Interviewer: The target is the flagellar protein FliT from Mangrovibacter: MTNPQAIYHLATALRQAASAHNWAQVIQVDQQIATLLSDLQGATLSPAQSKAIDVLQTTHRRVNTWCHQQSEVLRGKMEQTRNNRERAAAYATFMDEKDLG

The starting design is a 65-residue minibinder: MYEELMELAREILEELEESSDGDDSDERLERAILEFIIILQAYLRMEGKENIWRRRNGLPPLPSQ

Here is the predicted structure of the unmutated complex.
């Protein structure tokens, strides 16, 4: 029997993991949310349960948006680093063709 | 789109391993790539479950957005 407090705890755990950049924990909490949804399949929700589920769903969507935004930040950093390495590789080829690699 | 980003991450990691010179920027790049991979995994799992969550759980439907 899922009480509303357990639902709120999942929302809090998800938000805290994302805020801490603990992405492995985000994955684990998301799986726990899937289990919760399975447990509620076919059940009639009390008003308190429905409210907690609204909060959980809102939190889930916001964390998902945050993950996407953070991946965009990292994508930019990786592209910039690759461009810098291309310039460095071009310089190294010009200066010295001997590569002990 | 996510497959493209994963391929980009793998390409950069391979380039780094191929021409590593022990630079601090190489270490920062490696950590950024590893974090990128796990963030994408989190995003993909959550994105897939959001649709399943709404369609399959038998809960009162939320207004469409």
């Amino acid at each position: 029997m899922t009480n509303p407090q357990a639902i709120y705890h999942l929302a809090t755990a998800l938000r805290q993991a994302a805020s801490a950049h603990n992405w492995a924990q985000v994955i684990q909490v998301d799986q726990q949310i899937a289990t919760l949804l399975s447990d509620l399949q076919g059940a009639t929700l009390s008003p308190a349960q429905s409210k907690a589920i609204d909060v959980l769903q809102t939190t889930h969507r916001r964390v998902n948006t945050w993950c996407h935004q953070q991946s965009e930040v990292l994508r930019g950093k990786m592209e910039q680093t690759r461009n810098n390495r291309e310039r460095a590789a071009a310089y190294a080829t010009f200066m010295d063709e001997k590569d002990l690699g | 789109m996510y497959e493209e980003l994963m391929e980009l991450a793998r390409e950069i990691l391979e380039e780094l391993e191929e021409s590593s010179d022990g630079d601090d920027s190489d270490e920062r790049l490696e950590r950024a790539i590893l974090e990128f991979i796990i963030i994408l995994q989190a995003y993909l799992r959550m994105e897939g479950k959001e649709n399943i969550w709404r369609r399959r759980n038998g809960l009162p439907p939320l207004p469409s957005q």

Designer: All structures and outcomes here come from computational predictions of the interface, not from measurements.

Interviewer: The first swap is I39V. The binder's Ile39, in its second helix, rests against target Trp23, Cys67, Gln70 and Ser71. What happens?

Designer: The modelled interface improves, so Val39 is carried forward. It keeps the same neighbors, which suggests that a smaller branched side chain fills this spot comfortably.

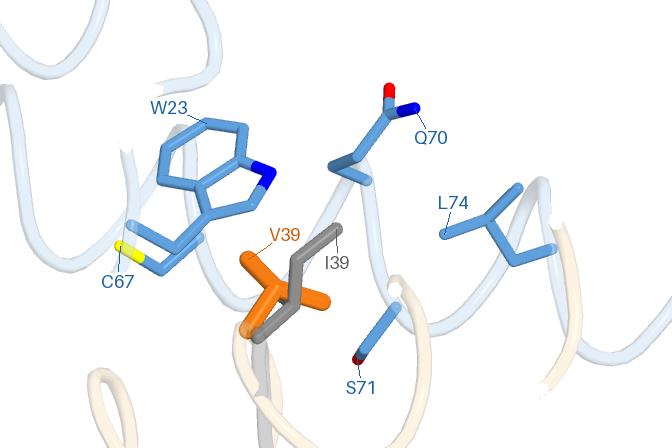
I39V beside target Trp23, Cys67, Gln70 and Ser71, with the old side chain gray, the new one orange and target residues blue. Throughout, dashed lines are the polar contacts of just the one model drawn; the discussion ignores those that don't recur across predictions.

Interviewer: What about W53E? Farther along that helix, Trp53 touches target Ile33, Leu37, Leu56, Gln57 and His60, and hydrogen-bonds to that histidine.

Designer: It comes out far behind in the prediction, with no reliable placement of the binder. Glutamate probably cannot replace a broad ring on this partly hydrophobic surface.

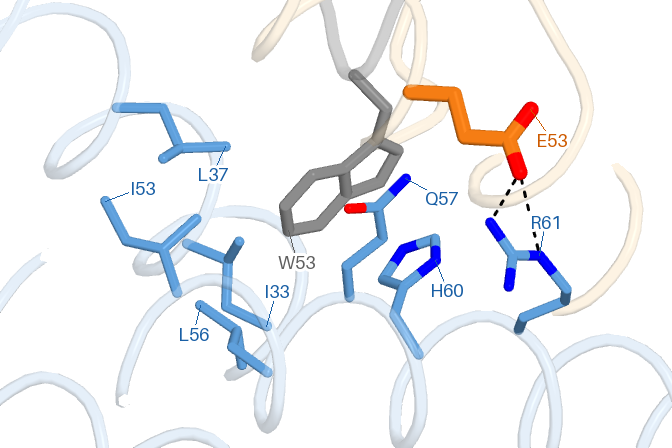
W53E with target Ile33, Leu37, Leu56, Gln57 and His60.

Interviewer: Next come L5F, E15A, L40F and M46R together. Binder Met46 contacts target Leu14, Asp30, His60, Val63 and Asn64. Leu5 and Leu40 graze target Arg75 and Ser71, respectively, while Glu15 has no regular partner.

Designer: The modelled interface deteriorates sharply, leaving no dependable pose. Arginine may fit poorly in methionine's partly nonpolar site, but no swap can be singled out.

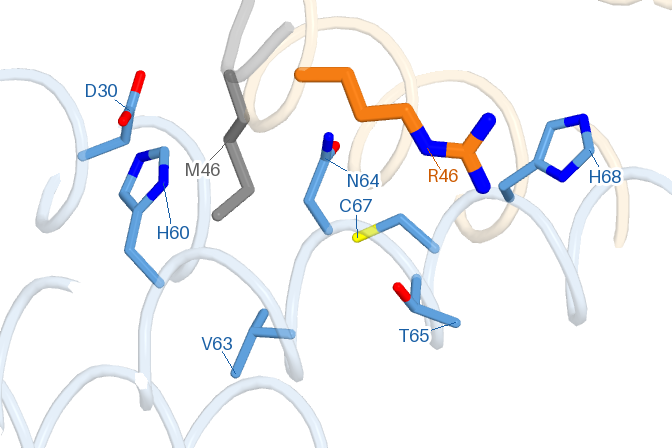
M46R laid onto the earlier design's pose, near target Asp30, His60, Val63 and Asn64.

Interviewer: And E35M with F36W? Binder Glu35 hydrogen-bonds to target His21, Trp23 and Gln70, while Phe36 lies against target Ser71, Leu74, Arg75 and Met78.

Designer: This pair falls far behind, and the prediction settles on no clear arrangement. Lost hydrogen bonds, an oversized ring or both could be responsible.

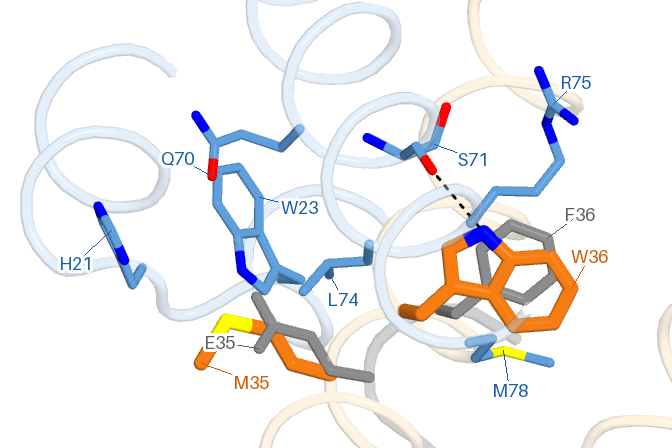
E35M and F36W with target His21, Trp23, Leu74 and Met78.

Interviewer: How does N57E fare? Binder Asn57 hydrogen-bonds to target Gln57.

Designer: It comes out ahead in the prediction and is kept. Glutamate retains that bond and adds a salt bridge to target Arg61, the likely source of the gain. Binder Trp53 now touches that arginine too.

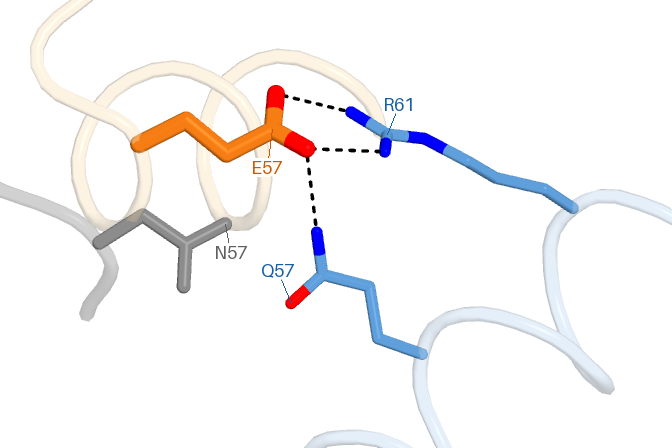
N57E with target Gln57 and Arg61.

Interviewer: Now take S25D, L29M, Y43I and M46V. Binder Ser25 has no steady contact, Leu29 touches target Thr81, and Tyr43 meets target Asn64, Cys67 and His68. Met46 sits as before.

Designer: The modelled interface improves, and all four join the best design so far. Asp25 stays free and Met29 keeps target Thr81. Ile43 retains target Cys67 and His68, while Val46 retains target Asp30, His60 and Asn64. Binder Glu47 gains packing against target Asn64 and a hydrogen bond to His68. Smaller neighbors may let it settle in, though the credit cannot be divided.

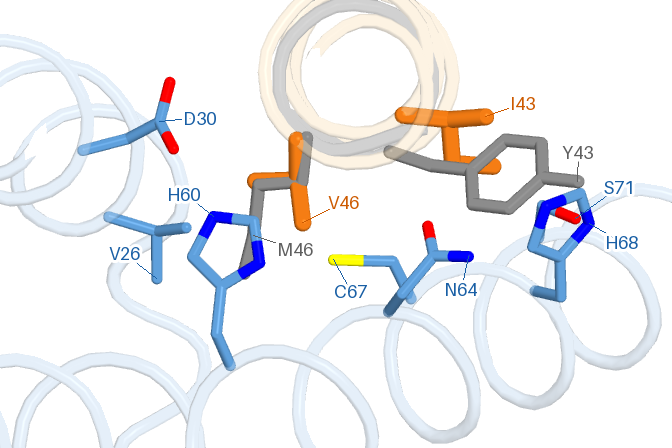
M46V and Y43I with target Asp30, His60, Asn64, Cys67 and His68.

Interviewer: What does I38F do? Binder Ile38 leans on target Trp23.

Designer: The prediction is about level, so isoleucine stays. Phenylalanine touches the same tryptophan, and its ring apparently adds little.

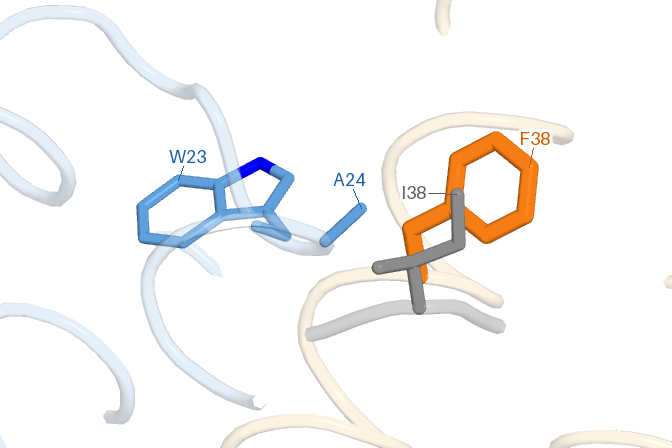
I38F with target Trp23 and Ala24.

Interviewer: And A42I, where the binder's alanine touches target Ile27?

Designer: The modelled interface deteriorates. Isoleucine also reaches target Trp23 and Val26, but binder Glu47 loses its packing against target Asn64. The extra bulk may wedge the helices apart, so touching more residues need not help.

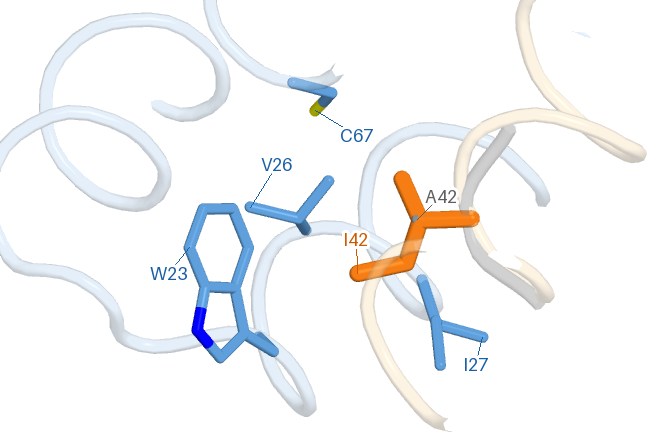
A42I with target Trp23, Val26 and Ile27.

Interviewer: D23S and Q65L change binder loop residues with no lasting target contact. What follows?

Designer: The variant comes out ahead in the prediction, and both swaps are kept. Neither new residue engages the target, and some contacts disappear, including binder Asp26's salt bridge to target Arg85. The contacts don't explain this gain.

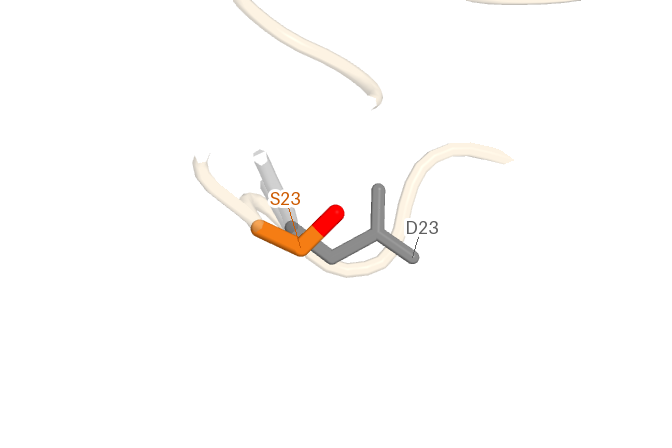
D23S, with no target residue close enough to be drawn.

Interviewer: Consider M29L, A32L, I43S and R56A. Binder Met29 touches target Thr81, Ala32 brushes target Leu74 and Lys77, and Ile43 meets target Cys67 and His68. Arg56 rests on target Ile53, forms a salt bridge with Asp54 and hydrogen-bonds to Gln57.

Designer: Together they land far behind in the prediction. Both leucines reach target Met78, but Ser43 only skims its neighbors and Ala56 loses the arginine's contacts. Those losses plausibly outweigh the new packing, though their shares are unknown.

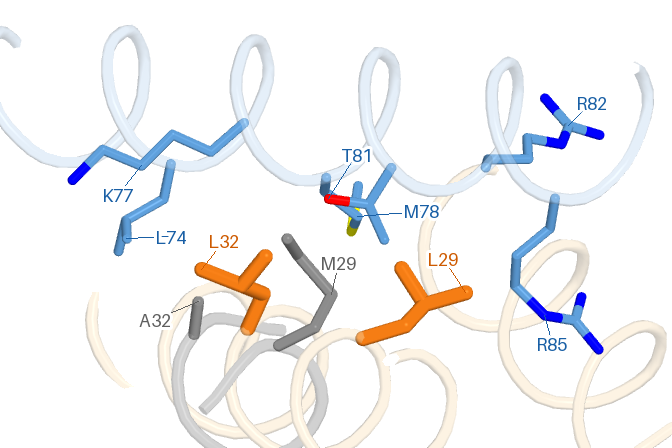
M29L and A32L with target Lys77, Met78 and Thr81.

Interviewer: What about W53E on the best design so far? Binder Trp53 now contacts target Leu37, Leu56, Gln57, His60 and Arg61.

Designer: Again the modelled interface deteriorates severely, with no trustworthy pose. The nearby positive charge apparently cannot make glutamate a substitute for the ring.

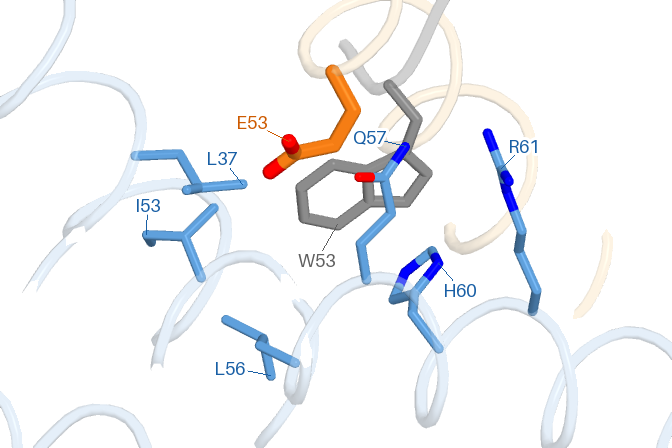
W53E with target Leu37, Leu56, His60 and Arg61.

Interviewer: And I38S, shrinking the binder residue beside target Trp23?

Designer: The modelled interface is essentially unchanged, and Ile38 remains. Serine still touches the tryptophan. With phenylalanine also tolerated, this position seems undemanding.

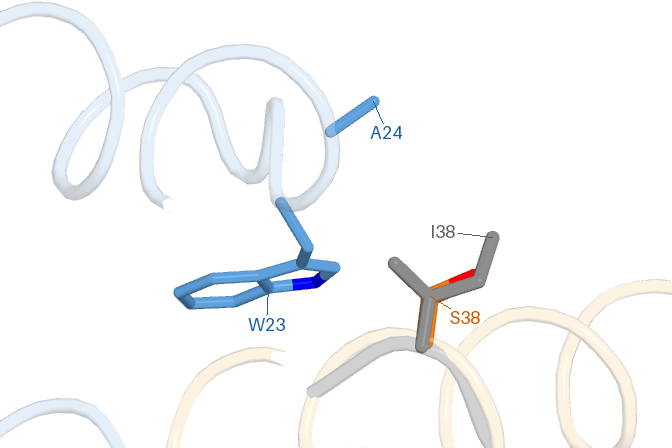
I38S with target Trp23 and Ala24.

Interviewer: R56K replaces the binder arginine that contacts target Ile53, Asp54 and Gln57. How does it compare?

Designer: It comes out far behind in the prediction. Lysine keeps the hydrogen bond to target Gln57 but loses the packing and salt bridge. Arginine's reach and flat, branched tip probably matter beyond its charge.

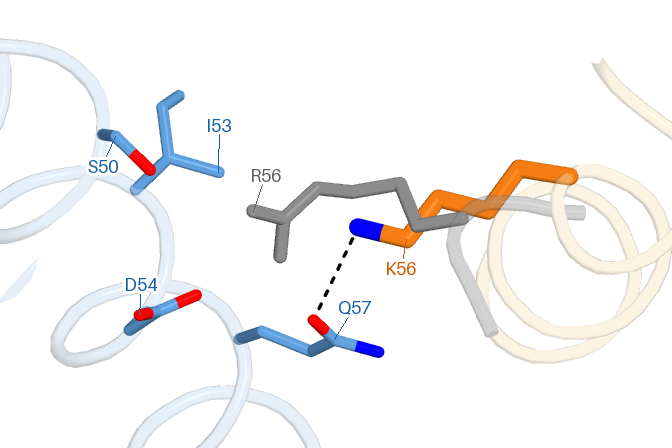
R56K with target Ser50, Ile53, Asp54 and Gln57.

Interviewer: What of Q41E with W53E? Binder Gln41 grazes target Ile27, and Trp53 covers the patch around target Leu37 and His60.

Designer: The modelled interface deteriorates greatly, and the binder's position becomes uncertain. W53E does that alone, so this says little about Q41E.

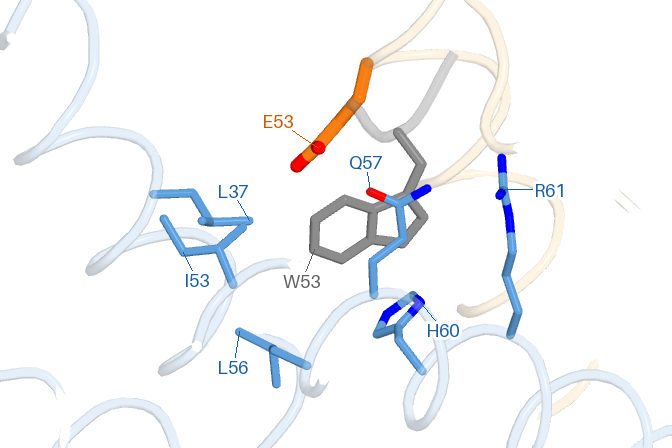
W53E laid onto the earlier design's pose, near target Leu37, Leu56 and His60.

Interviewer: And K49R with W53E? Binder Lys49 touches target Ala34 and forms a salt bridge with Asp30, one helical turn from the binder's Trp53.

Designer: This also trails far behind in the prediction, without a convincing pose. Losing tryptophan is probably enough, leaving arginine's effect unknown.

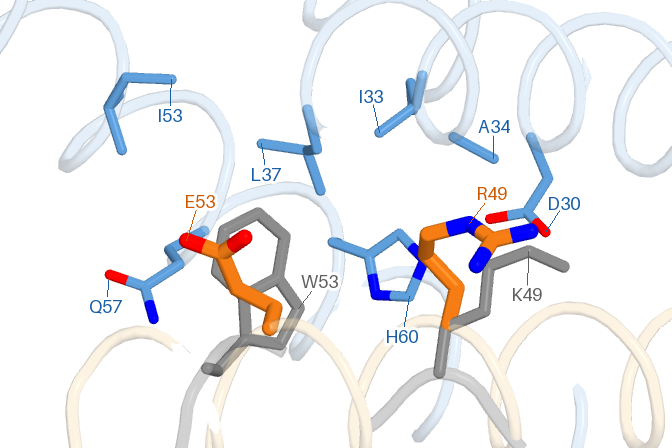
W53E and K49R with target Asp30, Ala34, Leu37 and His60.

Interviewer: How about R45T and E50V? Binder Arg45 lies against target Ile27, and Glu50 forms a salt bridge with target Arg61.

Designer: The prediction puts this variant far behind and cannot place it reliably. Threonine has less reach and valine cannot pair charges, so either change might be responsible.

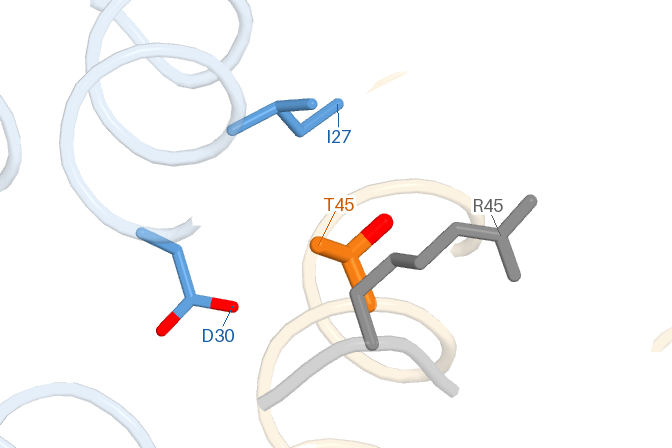
R45T with target Ile27 and Asp30.

Interviewer: What happens with I52E and E57N? Binder Ile52 touches target Leu37, while Glu57 bonds to target Gln57 and Arg61.

Designer: The modelled interface deteriorates steeply, and no clear pose emerges. Asparagine gives up a salt bridge, but earlier designs hold a pose with it. That casts suspicion on placing a charge beside target Leu37, although I52E is not isolated.

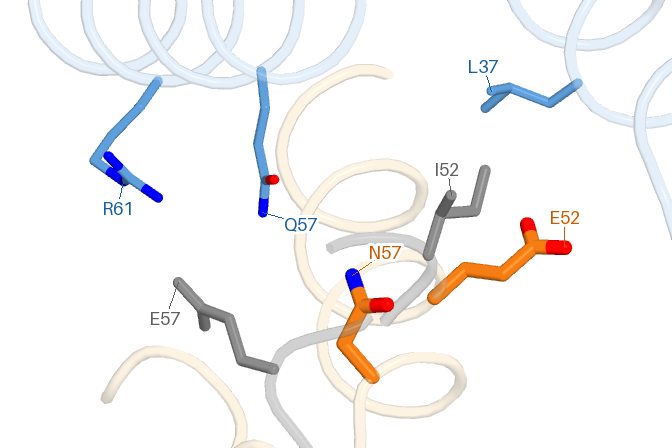
E57N and I52E with target Leu37, Gln57 and Arg61.

Interviewer: Which design is best overall?

Designer: The one carrying D23S, S25D, L29M, I39V, Y43I, M46V, N57E and Q65L. It comes out far ahead of the start, with a confidently predicted interface.

Its sequence is: MYEELMELAREILEELEESSDGSDDDERMERAILEFIIVLQAILRVEGKENIWRRREGLPPLPSL

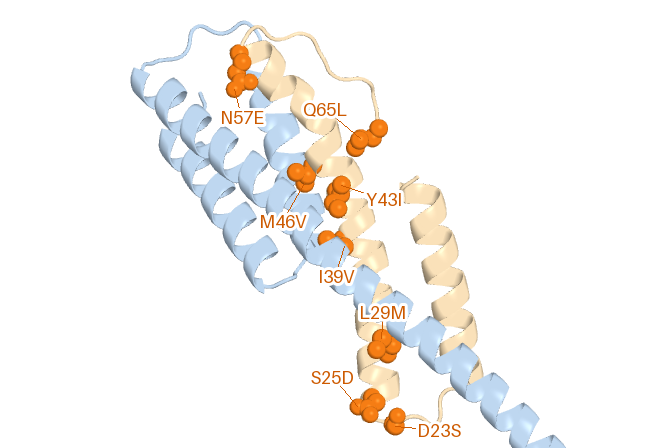
The final complex, with the target pale blue, the binder pale orange and side chains that differ from the start as orange spheres.

Interviewer: So what does this target want from a binder?

Designer: The predictions favor an interface carried mainly by the binder's second helix. The clearest preferences are tryptophan at 53 against target Leu37 and His60, arginine at 56 reaching target Asp54, and glutamate at 57 pairing with target Arg61.

Mid-helix, they favor compact nonpolar side chains: valine at 39, alanine at 42 and, from a combined variant only, isoleucine at 43 and valine at 46. Grouped swaps suggest, less firmly, keeping binder Glu35 and Glu50 for polar bonds, and Phe36, Arg45 and Ile52 for packing. Position 38 accepts both small and large residues.

They disfavor glutamate at 53, lysine at 56 and added bulk at 42. Charges at 46 or 52 are also suspect, though they appear only alongside other swaps.